The starting design was a 93-residue minibinder that laid its second and third helices against a sequence from a Bacillota glutamate decarboxylase, possibly a single domain of the enzyme.

Target: MWTVIYVSQSIETAKKLIDVLLTNKVISKLRRTNNCNGNESSCYEVLVPSTELETAQDLIFENELF

Starting binder: HNKTLDEVKEDFLTVMRKTTALINILKKYDSPILKSRAQAVSGMKGYPEKKFKEISDNPSLSDAEKVRRQQRLVRHAELYLEKNIREVSNILQ

Co-folded model of the target and the binder:
Amino acid sequence: MWTVIYVSQSIETAKKLIDVLLTNKVISKLRRTNNCNGNESSCYEVLVPSTELETAQDLIFENELF
Amino acid sequence: HNKTLDEVKEDFLTVMRKTTALINILKKYDSPILKSRAQAVSGMKGYPEKKFKEISDNPSLSDAEKVRRQQRLVRHAELYLEKNIREVSNILQ
Repeated sequence: MWTVIYVSQSIETAKKLIDVLLTNKVISKLRRTNNCNGNESSCYEVLVPSTELETAQDLIFENELF
Repeated sequence: HNKTLDEVKEDFLTVMRKTTALINILKKYDSPILKSRAQAVSGMKGYPEKKFKEISDNPSLSDAEKVRRQQRLVRHAELYLEKNIREVSNILQ
């Protein structure tokens, strides 16, 4: 089951999280939404399997992905 | 650092209350992206709650070290909350 762990308006931050997850052997998905903030902005969702949730949360905090 | 354990705990509870308020606001909107954000923020509220308690309960840590580690959690939780408030404000304009 895929769980949304992070939502960002920054593609750079979302990609950084995905790279950190990959380095730590956590599979992830990126999902883009174009209706964020009225068409000209995108929101990026990062999803992981529910079994990886705590590992992903550790990595977000350790890497200060805020 | 001149905060006590009680002061750090109060700071933490304050940011957790604000985070819960944001989650509740997000759940009321009929918007898939705001519902997704509510899910993500809910997970990132539970994580620092667990870590805060683990630090409090660790008999190997001095009070000064507990404060240092818990202040870091509070600072990170505040930054995460601020990021989400800013991005949600952009959406709800």

Binder helix 2 crossed the target's V4–V7 strand and reached the target helix bearing E54, Q57, D58 and F61. Binder helix 3 ran from the target's F61, E64 and F66 to its S8, Q9 and C36. All structures and outcomes here were computed, and none was measured in an experiment. Each mutant was compared with its parent, the best binder up to that point.

## Mutant 1

Y47I + E87I was far less likely to bind, by the model, than the starting design. Y47 had lain against target Q57 and F61 and hydrogen-bonded to D58, while E87 had hydrogen-bonded to target Q9. Isoleucine has no polar side-chain group and suits helices only moderately, but the mutant could not be placed reliably, leaving the cause open.

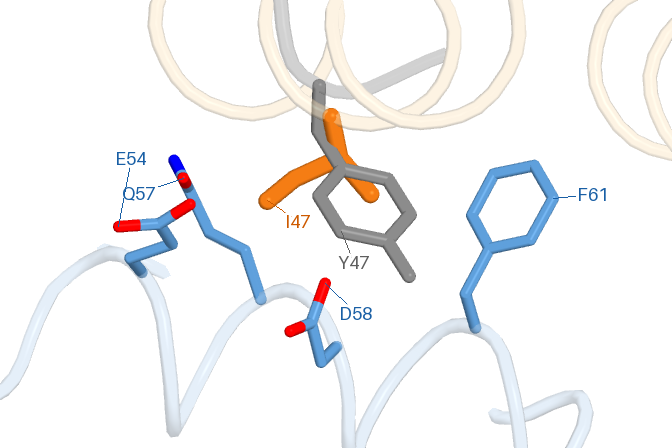
Y47I beside target Q57, D58 and F61, with the old side chain gray, the new one orange and target residues blue. Dashes in these pictures mark polar contacts in a single prediction; the description keeps to bonds found in a majority of the models.

## Mutant 2

S36G + R37N scored far below the parent. Glycine gave up serine's hydrogen bond to target E45 and its packing on V4, although the new asparagine still reached target V7. The lost hydroxyl and a more flexible helix may both have contributed.

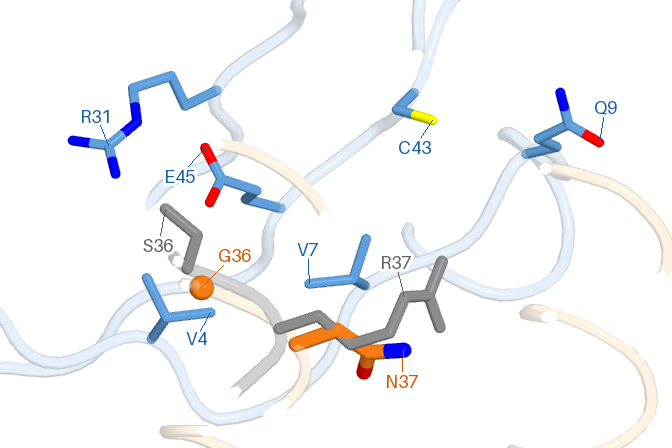
S36G + R37N near target V4, V7 and E45.

## Mutant 3

R37Y + Y47L scored far above the parent and replaced it. Y37 met target V7 as arginine had, perhaps covering it better with a rigid ring. L47 stayed against target Q57 and D58 but lost F61 and the hydrogen bond to D58. The contacts alone did not explain so large a gain.

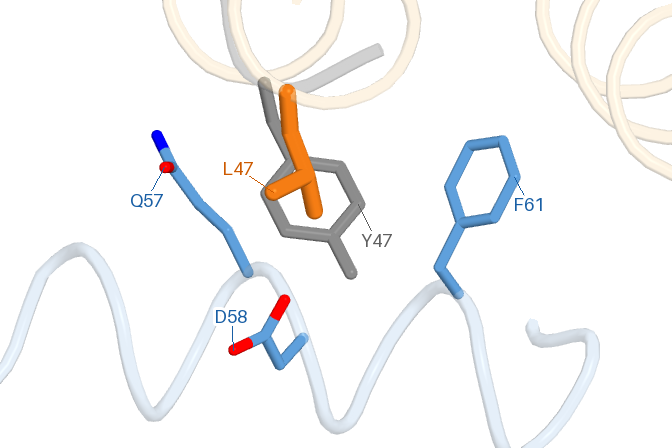
Y47L beside target Q57, D58 and F61.

## Mutant 4

L47Y + I85V scored level with the parent, which was retained. Tyrosine recovered target F61 and the bond to D58, while position 85 had no lasting contact. This suggested, without proving, that Y37 had supplied the previous gain.

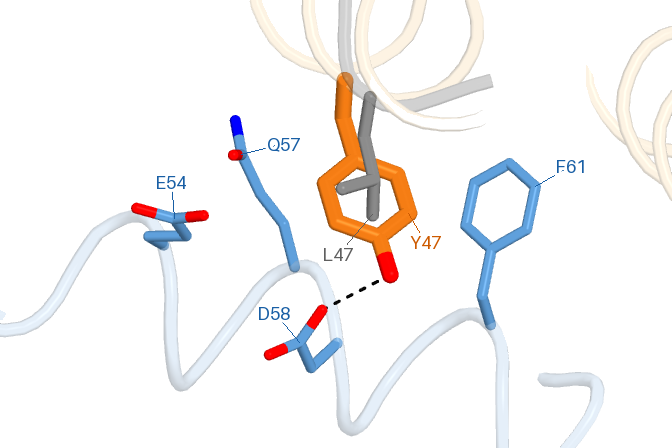
L47Y beside target Q57, D58 and F61.

## Mutant 5

L73F + I91L was about as likely to bind, by the model, and was set aside. Position 73 still lay against target F61, and position 91 against target C36 and N37. Both sites apparently accepted a different hydrophobic shape.

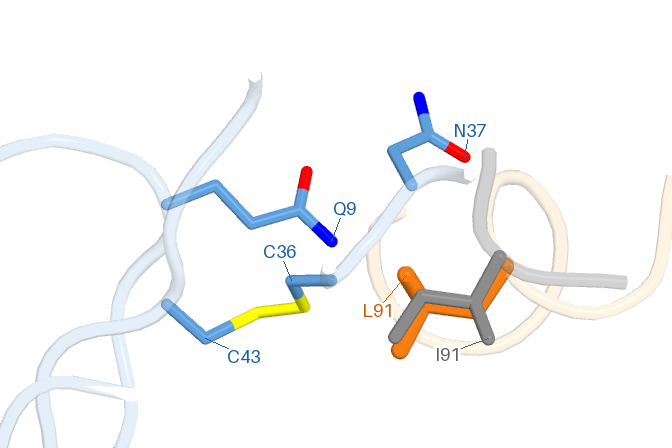
I91L near target C36 and N37.

## Mutant 6

L47M + E87P scored below the parent. Methionine traded target D58 for F61. Proline lost the hydrogen bonds to target Q9, and the binder's neighboring N90 lost its own. Lacking a backbone NH, proline probably disturbed this part of helix 3.

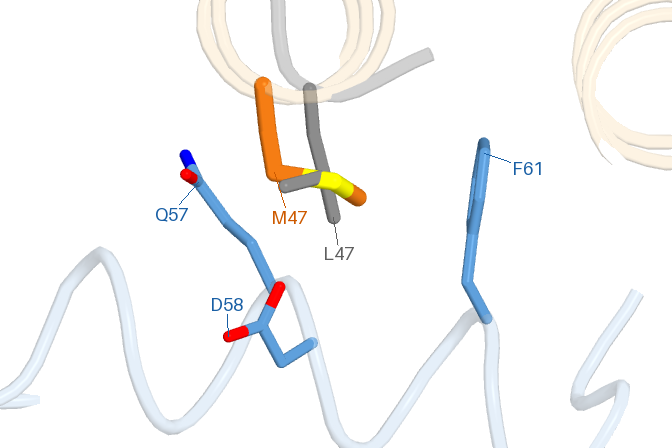
L47M beside target Q57, D58 and F61.

## Mutant 7

With I33V + K83Y, binding became far less likely, by the model. The shorter valine kept target C43 but lost E45. Y83 preserved lysine's contacts with target Y6, V7 and F66 and added a hydrogen bond to S8. However, the binder's A40 and Y80 came away from target Y6, so the ring may have crowded its neighbors.

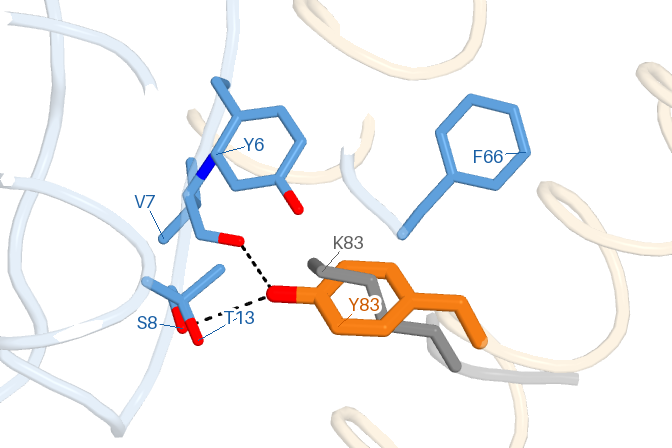
K83Y among target Y6, V7, S8 and F66.

## Mutant 8

Q39N + K50L scored alongside the parent and was not adopted. Position 39 exchanged packing on target T3 for a hydrogen bond to the V4 backbone. Leucine removed the salt bridge to target E54, which therefore seemed dispensable.

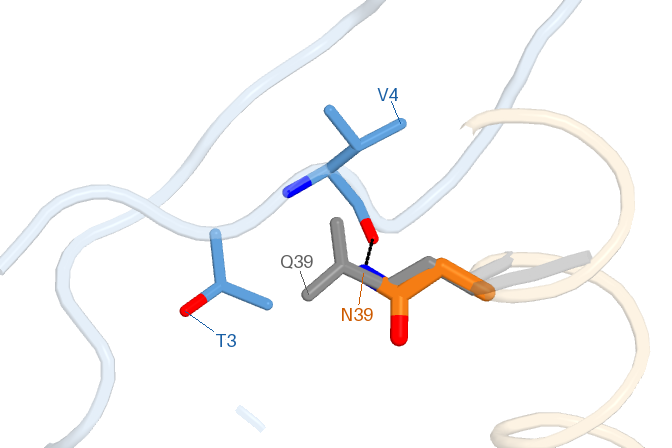
Q39N beside target T3 and V4.

## Mutant 9

H76L + N84W neither rose above nor fell below the parent, which remained. Leucine covered target F61, E64 and F66 without histidine's hydrogen bond to E64, suggesting that packing mattered more here. Tryptophan found no lasting partner, where asparagine had only grazed target V7.

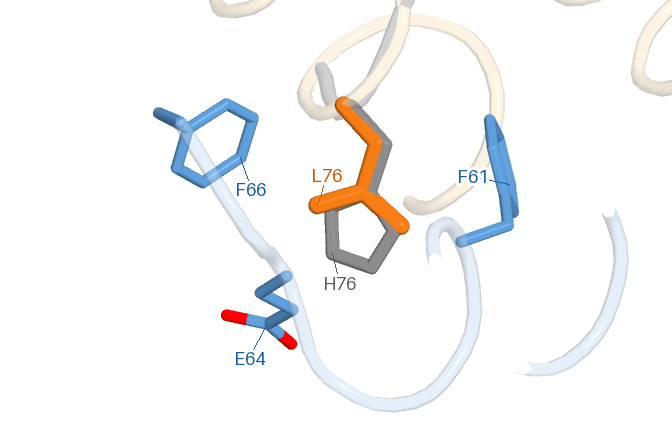
H76L against target F61, E64 and F66.

## Mutant 10

A40L + R72H scored far below the parent. A40 had sat against target I5 and Y6, and R72 had formed a salt bridge with target E64. No dependable complex emerged, perhaps because leucine overfilled a space suited to a methyl group, although the change at 72 may also have counted.

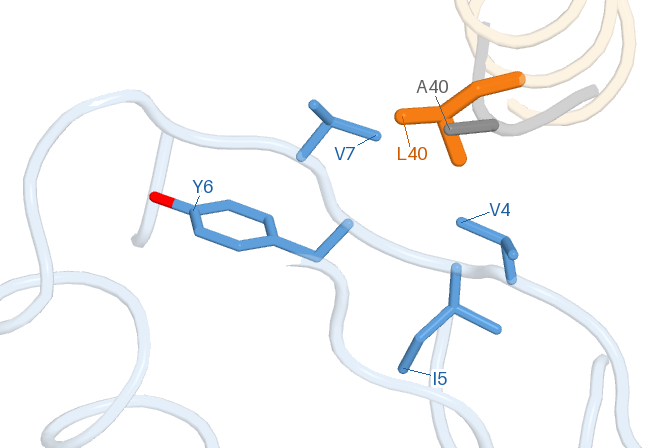
A40L against target V4, I5, Y6 and V7.

## Mutant 11

A40Y + K83L was much less likely to bind, by the model. Its placement was uncertain. A ring at 40 presumably crowded target I5 and Y6, while leucine at 83 could not supply lysine's hydrogen bond to the target V7 backbone.

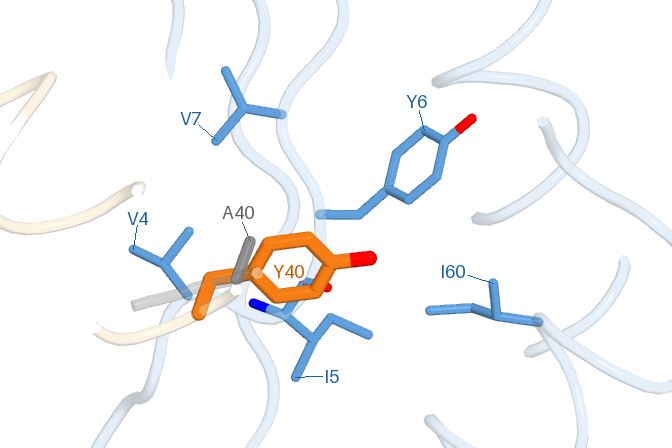
A40Y, overlaid on the earlier design's pose, near target V4, I5 and Y6.

## Mutant 12

K83P + E87R scored far below the parent. The model settled on no reliable arrangement. Proline probably distorted helix 3 where lysine had lain along target Y6 and F66, and arginine reversed the charge facing target S8 and Q9.

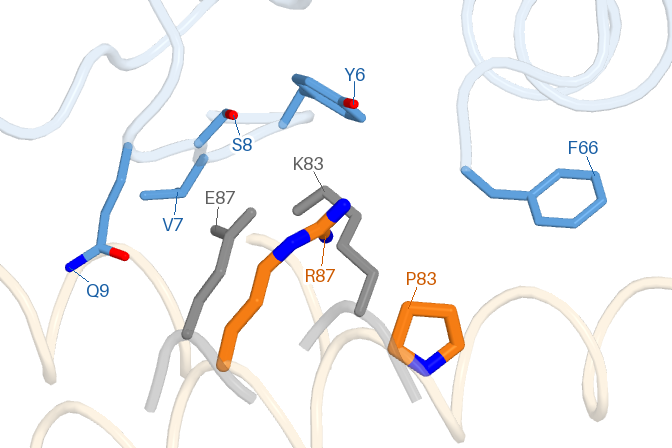
K83P + E87R near target Y6, V7, S8, Q9 and F66.

## Mutant 13

P48A + V67A was more likely to bind, by the model, and became the parent. Alanine only brushed target F61, against which proline had packed, and position 67 stayed out of contact. With no interaction gained, a more regular helix 2 was a plausible explanation.

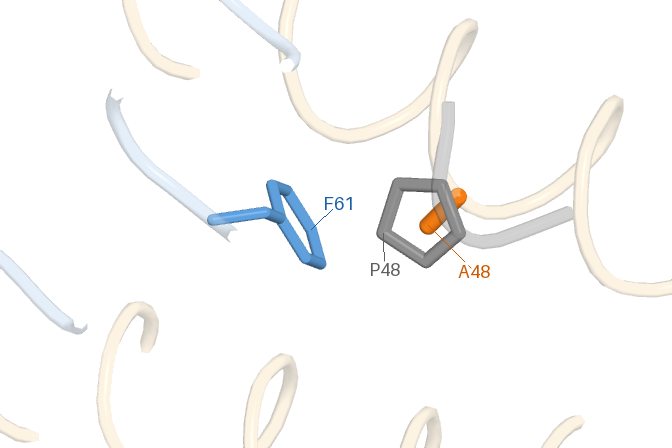
P48A beside target F61.

## Mutant 14

G46A + L47Y scored above the parent and was carried forward. Tyrosine kept leucine's packing on target E54, Q57, D58 and F61 and restored the hydrogen bond to D58. A46 made no lasting contact but may have stiffened the helix. Since L47Y had brought no gain in mutant 4, it could not be credited alone.

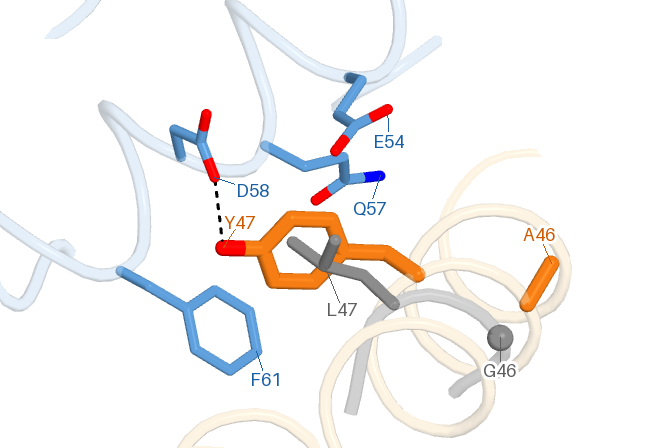
G46A + L47Y near target E54, Q57, D58 and F61.

## Mutant 15

R68K + Q71K left binding about as likely, by the model, and the parent stood. Neither helix 3 position engaged the target before or after, consistent with the unchanged outcome.

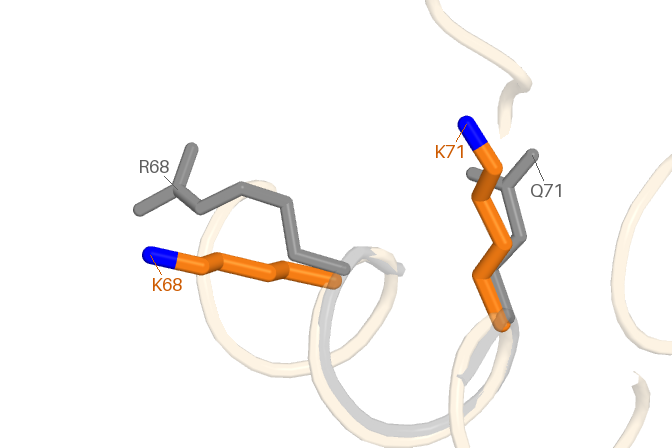
R68K + Q71K, with no target residue near enough to draw.

## Mutant 16

K51P + N90D fell far below the parent. Proline removed salt bridges to target E54 and D58 and probably strained helix 2. Aspartate, whose charged side chain cannot donate a hydrogen bond, lost asparagine's link to target Q9.

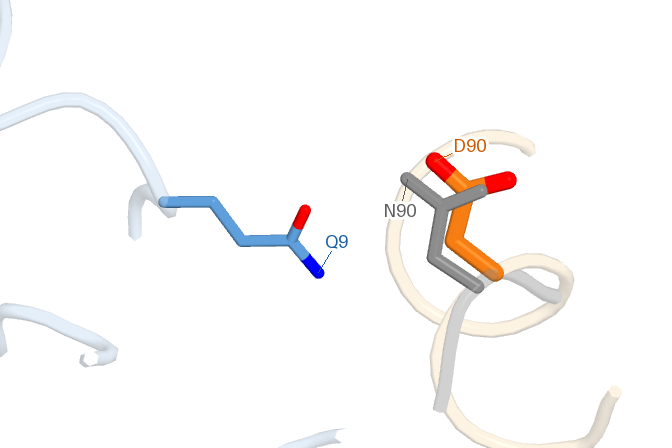
N90D beside target Q9.

## Mutant 17

G43S + Y80Q scored on a par with the parent and was not kept. Serine gained a hydrogen bond to target Q57. Glutamine surrendered tyrosine's bond to the target I5 backbone and its packing on Y6 and F66, only skimming I60. Either the effects offset each other or the ring was not essential.

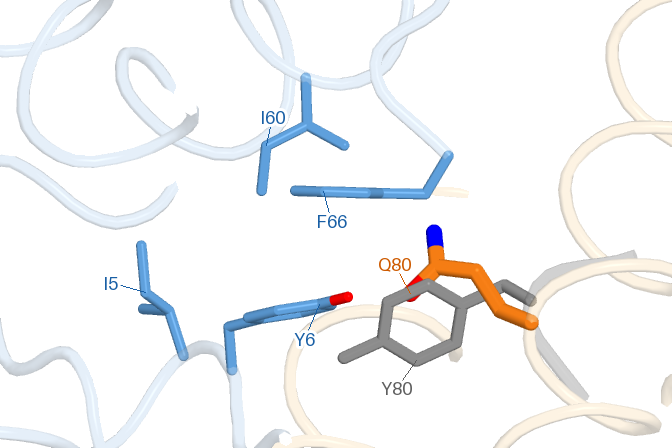
Y80Q near target I5, Y6, I60 and F66.

## Mutant 18

Q39R + K50Y was no more or less likely to bind, by the model, so the parent stayed. Arginine kept target T3 but lost V4, and tyrosine rested on target E54 without a salt bridge. Both positions again appeared tolerant.

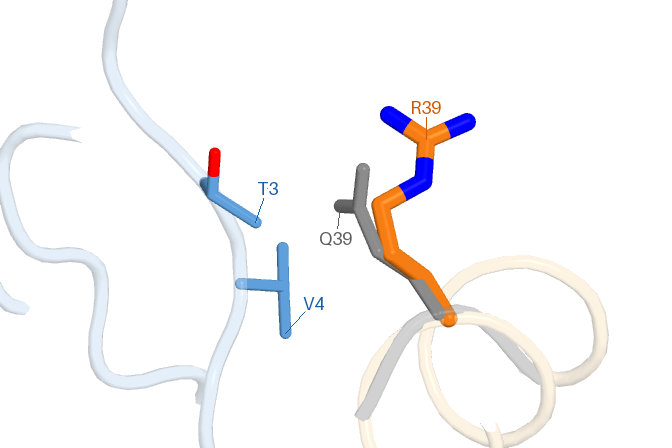
Q39R beside target T3 and V4.

## Mutant 19

Y80E + K83E scored far below the parent. Both glutamates touched target F66, and E83 hydrogen-bonded to target Y6, but the bonds to the I5 and V7 backbone disappeared. Negative charges were probably ill suited to this largely nonpolar patch near the target's acidic helix.

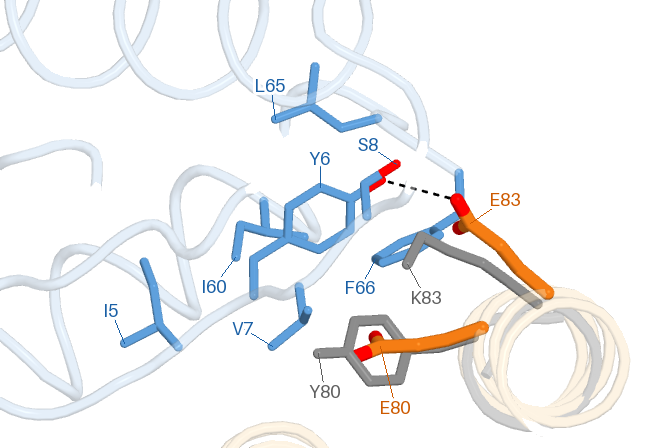
Y80E + K83E near target I5, Y6, V7 and F66.

## The final design

Mutant 14 was the best overall and scored far above the starting design, with a confidently modelled interface. It carried R37Y, G46A, P48A and V67A, with tyrosine back at 47.

Final binder: HNKTLDEVKEDFLTVMRKTTALINILKKYDSPILKSYAQAVSGMKAYAEKKFKEISDNPSLSDAEKARRQQRLVRHAELYLEKNIREVSNILQ

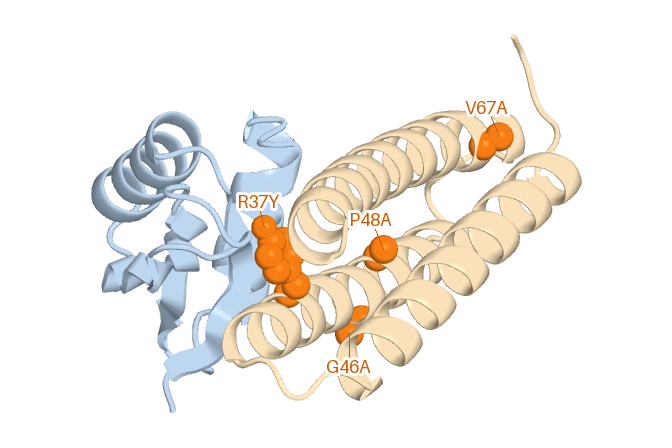
The final complex, with the target pale blue, the binder pale orange and side chains that differ from the start as orange spheres.

Because mutations came in pairs, individual preferences remained inferences. Along the target's strand, the predictions favored small alanine at binder position 40 and lysine at 83, lying along target Y6 and F66 and bonding to the V7 backbone. They also favored Y37 over target V7, S36 and I33 beside target E45, and E87 and N90 for hydrogen bonds to target Q9.

Along the target's acidic helix, they favored tyrosine or leucine at binder position 47, alanines on either side of it, and K51 facing target E54 and D58. The binder's M44, L73, H76, L79 and Y80 covered target F61 and F66, with some latitude at 73, 76 and 80. Binder positions 39, 50 and 91 also accepted alternatives.

The predictions argued against bulk at 40, acidic side chains at 80 and 83 together, replacing K83 or E87, and proline or glycine introduced into the contacting helices.